# Side-chain edits to a minibinder against a DsbD domain protein

The starting design is a 71-residue minibinder that lays its fourth strand along loops of the target and rests its helix on a neighboring patch. The target is the thiol:disulfide interchange protein DsbD N-terminal domain-containing protein from a Flavobacteriales bacterium. All structures and binding effects here are computed, not measured.

Target sequence: MNRSITFIILLLSFISVSAQNTQNEPVEIESKSTKSGDTLKLKINFIVQDDWMVYDSLGGEQGPIPLSFNNEAVLNLKLIQIKKPKTKHKYDDIFEIDLWYFTNNVTYELDFLILDPSVPVSGTILLEYMSCNLTSGVCLPPKLVEVPVTM

Starting design: MAEVKSLEKIGDKYLIEVLYTDDDGEEFIYKMFFRYNEEKGVYNIFIVEYENPSGLKKVYKFVREYSKKLL

This is the structural model for those sequences.
Amino acid sequence: MNRSITFIILLLSFISVSAQNTQNEPVEIESKSTKSGDTLKLKINFIVQDDWMVYDSLGGEQGPIPLSFNNEAVLNLKLIQIKKPKTKHKYDDIFEIDLWYFTNNVTYELDFLILDPSVPVSGTILLEYMSCNLTSGVCLPPKLVEVPVTM
Amino acid sequence: MAEVKSLEKIGDKYLIEVLYTDDDGEEFIYKMFFRYNEEKGVYNIFIVEYENPSGLKKVYKFVREYSKKLL
């Protein structure tokens, strides 16, 4: 039996099945604070690679982890509102809920009231998000990002 | 048919590995995280890895019911 022919046939059957779920860093976070009078505005830019998405919110009780901003570690600031970008909507057949998400680059703006203008503002926003690949549906573990509130 | 192969607590989450056998007897591995949501009193569940998309809904429902047993 010709061993060389068998080896070649086995090599040809080794057509690379793409590892669709290869991990990378699909989302970058940038931030900038600006102060105007009694107000501090924190802009958080999400830079999302093609074929990836980030969940904004859920329309049901269970599902993936939505975007959250924890402001318990800020001083002298009160969160007034979060101005959200335009998001996309889908009904997810696996989770059986409505989902709102974004692809591409978007900006969230957190508007704060400075409680005492004579006292320094400081602190950190804890941002948690989850990204998922649109083709495979595989999600990376949730990431916790510390976003400083700096002036 | 779904079967828990492993359960590991990692910080505030559980990583569960499920072996799913379909109607043809083919076996597929699924990995999901679930994390307790104190506001809702339930676990949030998300998909980390799977070998066959056709089983995702059934495995998700299995994991959802499994997580309720931990409440």

On the binder's strand, Ile45 and Ile47 form backbone hydrogen bonds with target Gly63 and Cys139, and Phe46 sits between them. The helix covers target Ile94, Phe95 and Glu96. Each round edits the template, meaning the best binder so far, and is compared with it.

1. What does Ile45Leu + Leu56Val + Arg64Ser do? Ile45 pairs with the backbone of target Gly63, while on the helix Leu56 touches target Ile94 and Arg64 touches target Gln62. Computed binding goes down. The variant has no reliable pose; shorter helix side chains may lose packing, but no single edit can be blamed.

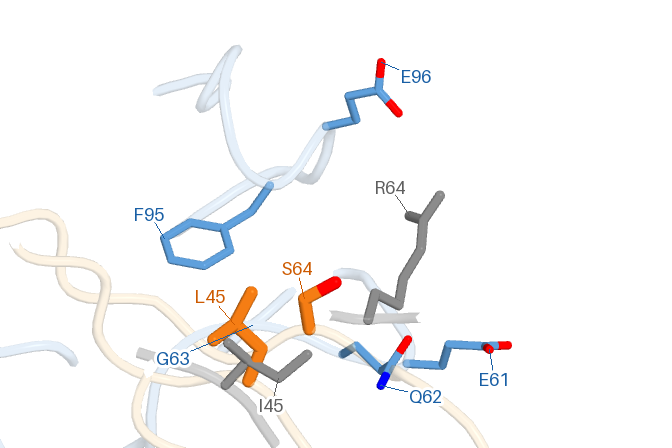
Ile45Leu + Arg64Ser, overlaid on the earlier pose near target Gln62, Gly63 and Glu96, with old side chains gray, new ones orange and target residues blue. Dashes in these pictures mark polar contacts in a single prediction; some don't hold up in repeat predictions, and the text doesn't count them.

2. How does Tyr50Phe + Lys57Ile fare? Tyr50, on the fourth strand, hydrogen-bonds to the backbone of target Ser136 and touches target Val138. Lys57, on the helix, meets target Ile94 and forms a salt bridge with target Glu96. The pair is predicted to be tolerated, with no clear gain, so the template stays. The binder sits differently, with Phe50 against target Cys139 and Ile57 against target Ile94, which may offset the lost polar bonds.

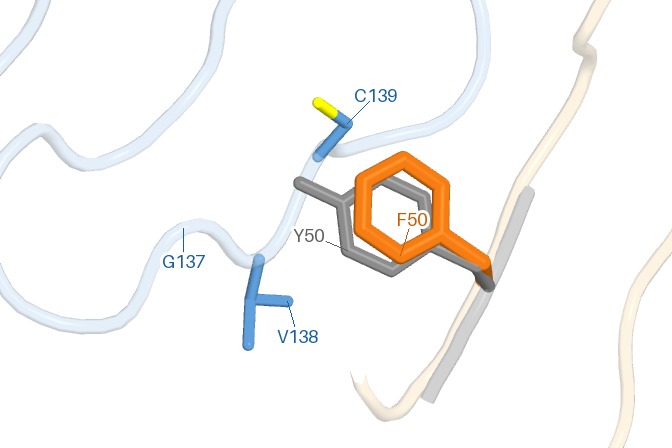
Tyr50Phe near target Gly137, Val138 and Cys139, with the old binder overlaid on the new pose.

3. What about Ile45Met + Ile47Arg? Both strand residues bond to the target's backbone, and Ile47 also leans on target Ile94 and Phe95. The variant underperforms in silico. Its placement is uncertain, but a charged arginine is plausibly a poor match for that nonpolar patch.

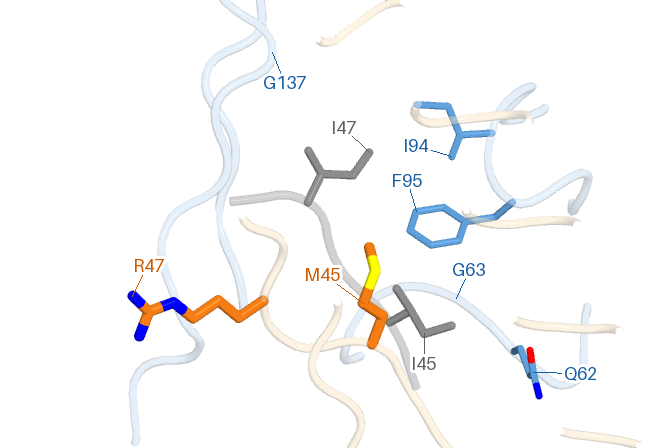
Ile45Met + Ile47Arg near target Gly63, Ile94 and Phe95.

4. What happens with Tyr50Asp, at the strand residue that reaches target Ser136 and Val138? The edit is computed to be unfavorable, and no dependable pose emerges. Since phenylalanine is tolerated in round 2, losing the ring or adding a charge probably matters more than losing the hydroxyl.

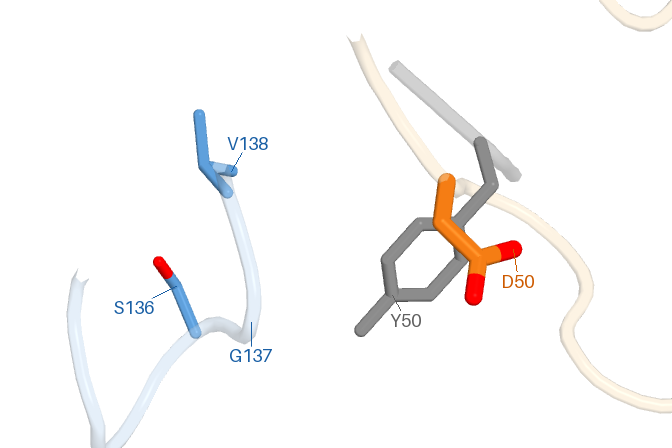
Tyr50Asp beside target Ser136, Gly137 and Val138.

5. How does the helix take Leu56Val + Arg64Tyr? The old residues rest on target Ile94 and Gln62, respectively. The result is inferior by the score and cannot be placed with confidence. Leu56Val also appears in round 1, so valine may be too short or too poor a helix former, though it is never tested alone.

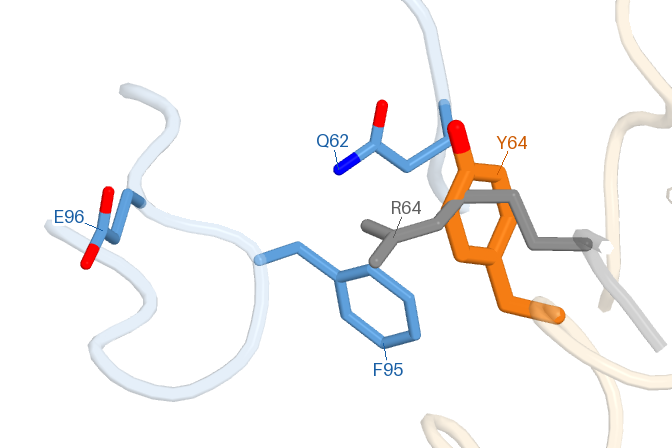
Arg64Tyr near target Gln62, Phe95 and Glu96.

6. What comes of Asn44Asp + Phe46Tyr + Glu49Trp, all on the fourth strand? Asn44 grazes the target loop from Glu61 to Ile65, Phe46 nestles among target Pro64, Ile65, Met130 and Pro142, and Glu49 makes no lasting contact. The combination is predicted to be damaging. There is no trustworthy pose to inspect, but a new hydroxyl and carboxylate near this largely nonpolar site could be costly to bury.

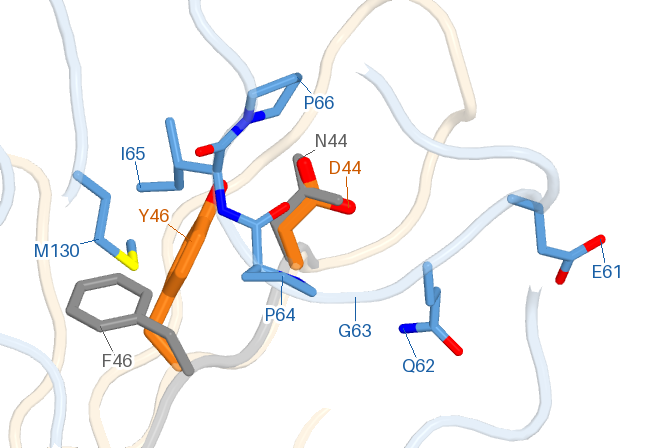
Asn44Asp + Phe46Tyr, overlaid on the earlier pose near target Gly63, Pro64, Ile65 and Met130.

7. What does Phe46Trp do in that same site, among target Pro64, Ile65, Met130 and Pro142? It outperforms the template in silico by a wide margin and replaces it. Trp46 touches target Ile65, Met130, Cys139 and Pro142, while binder Asn44 now hydrogen-bonds to the backbone of target Gly63 and meets target Ile65. The larger ring probably fills the space between the target's loops more fully and helps seat the strand.

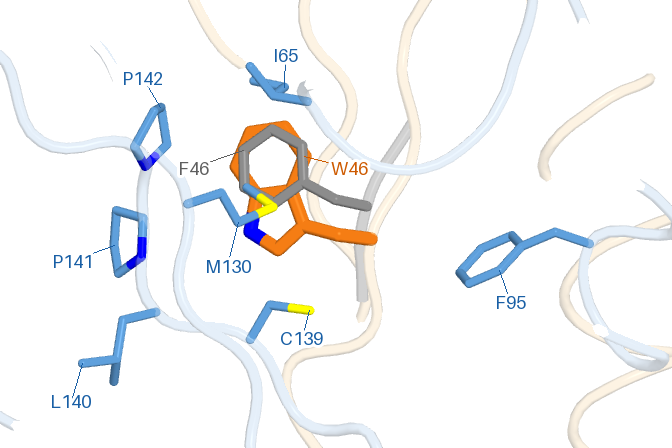
Phe46Trp among target Ile65, Met130, Cys139 and Pro142.

8. And Ile47Leu? In this template, Ile47 lies against target Phe95 and Val138 and pairs with the backbone of target Cys139. Computed binding goes down sharply. Leu47 keeps the backbone bond but loses the packing, and binder Trp46 trades target Cys139 for Pro64. The two side chains are the same size, so isoleucine's branching close to the backbone seems to be what fits.

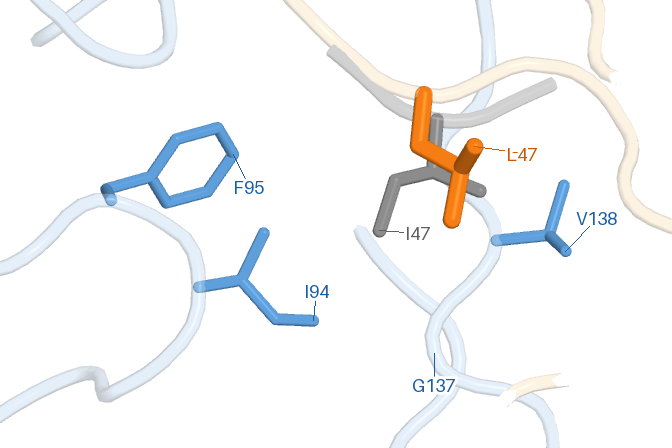
Ile47Leu near target Ile94, Phe95 and Val138.

9. Where does Ile47Glu + Leu56Lys + Lys61Leu lead? Ile47 touches target Phe95 and Val138, Leu56 touches target Ile94, and Lys61, also on the helix, forms a salt bridge with target Glu96. The variant is far inferior by the score, with no settled pose. Putting charges on nonpolar contacts while removing a charge pair is the likely cause, though the effects cannot be separated.

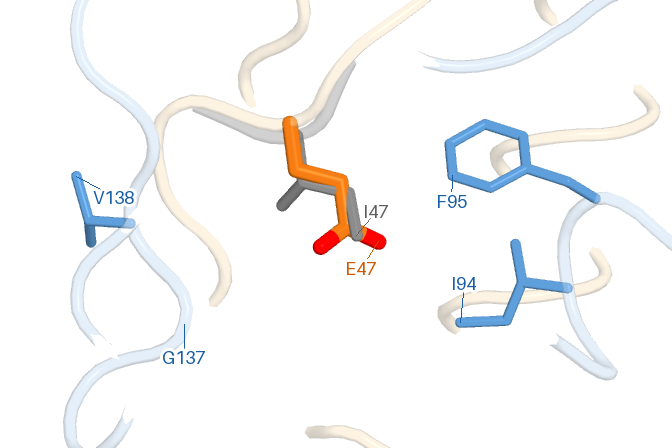
Ile47Glu near target Ile94, Phe95 and Val138.

10. What is the effect of Val48Leu + Arg64Lys? Val48, on the fourth strand, only brushes target Val138, and Arg64 rests on target Gln62. The pair underperforms in silico. The binder adopts another pose, with Leu48 on target Ile65 and Pro142 and Lys64 lacking a steady partner. Leucine may be competing for the surface that binder Trp46 uses.

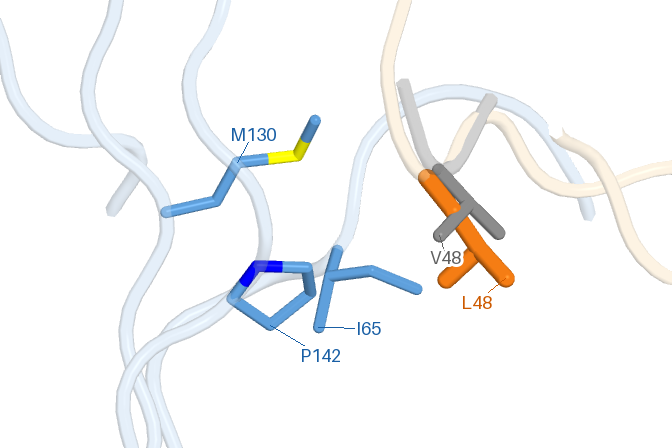
Val48Leu near target Ile65, Met130 and Pro142, with the old binder overlaid on the new pose.

11. How does Lys57Leu compare? Here Lys57 forms salt bridges with target Asp93 and Glu96 and lies against target Ile94 and Glu96. The edit is computed to be unfavorable. Leucine keeps the packing but loses the charge pairing, which probably helps in this pose. The tolerated isoleucine of round 2 comes with another template, a second edit and a different pose.

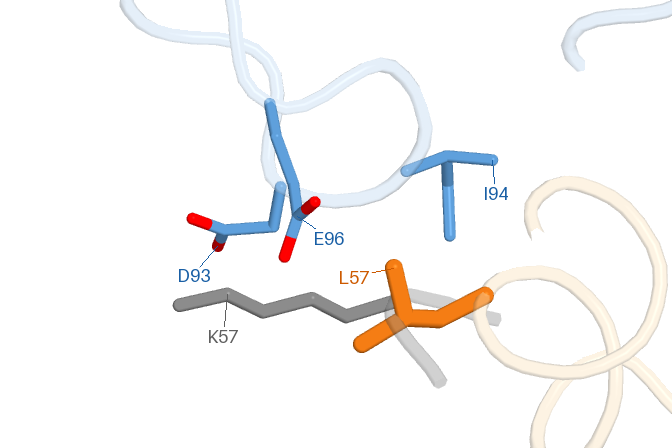
Lys57Leu beside target Asp93, Ile94 and Glu96.

12. What does Arg64Lys do alone, where the helix meets target Gln62? Computed binding is essentially unchanged, and the template keeps arginine. Lysine makes the same contact, so either long, positive side chain seems to serve. This points to Val48Leu as the likelier cause of the drop in round 10.

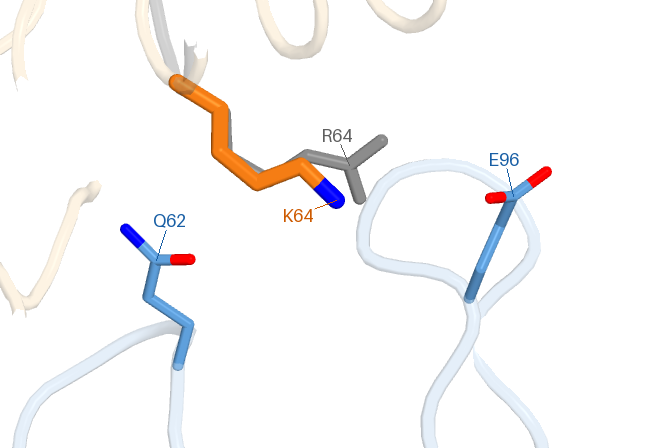
Arg64Lys near target Gln62 and Glu96.

13. What follows from Phe33Met + Gly55Ser + Lys61Arg? Phe33, on the third strand, skims target Pro141. On the helix, Gly55 has no regular partner and Lys61 pairs with target Glu96. The set is predicted to be advantageous and becomes the template. Arg61 keeps the salt bridge, while Met33 and Ser55 make no steady target contact. Elsewhere, binder Lys13 picks up target Pro142, and binder Trp46 picks up target Pro64. A subtle reseating may explain the gain, but no one edit can take the credit.

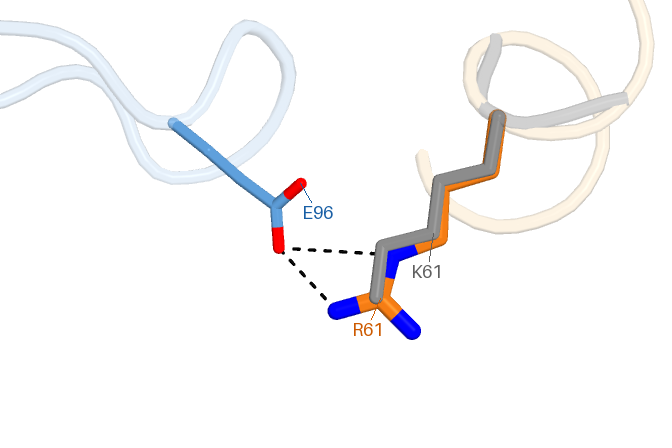
Lys61Arg beside target Glu96.

14. What about Phe34Met, at a third-strand position with no sustained target contact? It is predicted to be tolerated, about level with the template, and is not carried forward. Methionine does not engage the target either, which is probably why little changes.

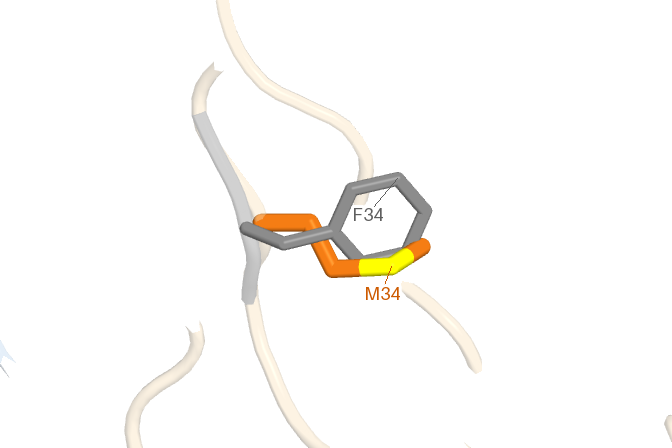
Phe34Met, with no target residue close enough to be drawn.

15. How does Tyr43Leu + Ile45Val + Leu56Asp turn out? On the strand, Tyr43 and Ile45 make backbone hydrogen bonds to target Gln62 and Gly63, while Leu56 covers target Ile94. The set is predicted to be severely damaging, and its pose is unresolved. Backbone bonds can in principle survive a side-chain swap, so aspartate against nonpolar target Ile94 is a natural suspect, though the strand edits may contribute.

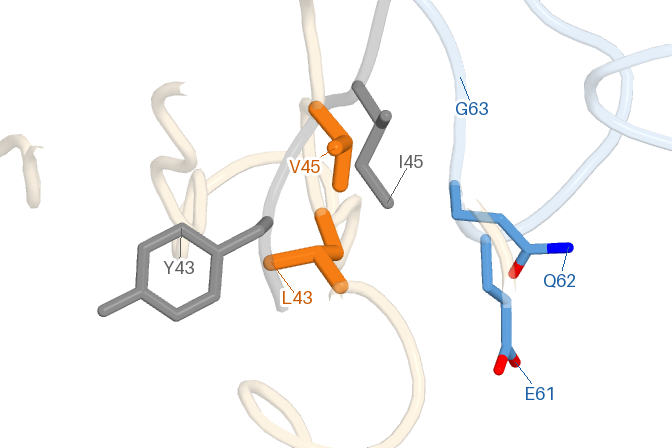
Tyr43Leu + Ile45Val near target Glu61, Gln62 and Gly63.

16. What does Lys13Met + Ser55Gly do? Lys13, on the second strand, touches target Pro142, and Ser55 has no stable contact. The variant is superior by the score and becomes the template. Met13 still meets target Pro142, and binder Ile47 regains contact with target Val138. An uncharged chain may suit the proline ring better, but its effect is not separated from the return to glycine.

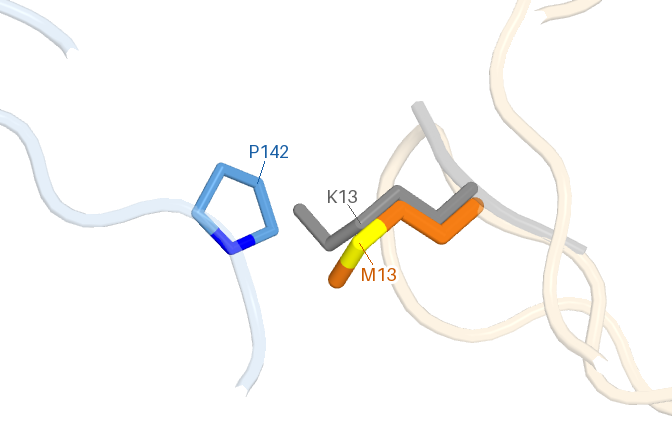
Lys13Met beside target Pro142.

The best design overall is the one from round 16, which far outperforms the start in silico and has a confidently predicted interface. It differs from the start by Lys13Met + Phe33Met + Phe46Trp + Lys61Arg.

Final design: MAEVKSLEKIGDMYLIEVLYTDDDGEEFIYKMMFRYNEEKGVYNIWIVEYENPSGLKKVYRFVREYSKKLL

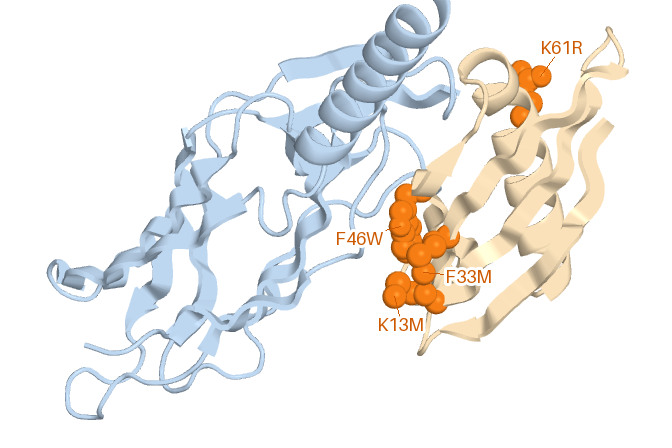
The final complex, with the target pale blue, the binder pale orange and side chains that differ from the start as orange spheres.

Against this target, the predictions favor a strand that pairs with the backbone of target Gly63 and Cys139 and carries well-fitted nonpolar side chains. The clearest preferences are tryptophan at binder position 46, among target Pro64, Ile65, Met130, Cys139 and Pro142, and isoleucine at binder position 47, against target Ile94, Phe95 and Val138. An aromatic ring appears to suit binder position 50.

On the helix, they favor positive side chains at positions 57, 61 and 64, near target Glu96. Binder Leu56 on target Ile94 and binder Met13 on target Pro142 also look useful, though the support for these, as for the charges at 61 and 64, comes from combined edits. The changes to avoid in the binder are leucine at 47, aspartate at 50 and leucine at 57, and probably also leucine at 48 and any charge at 47 or 56.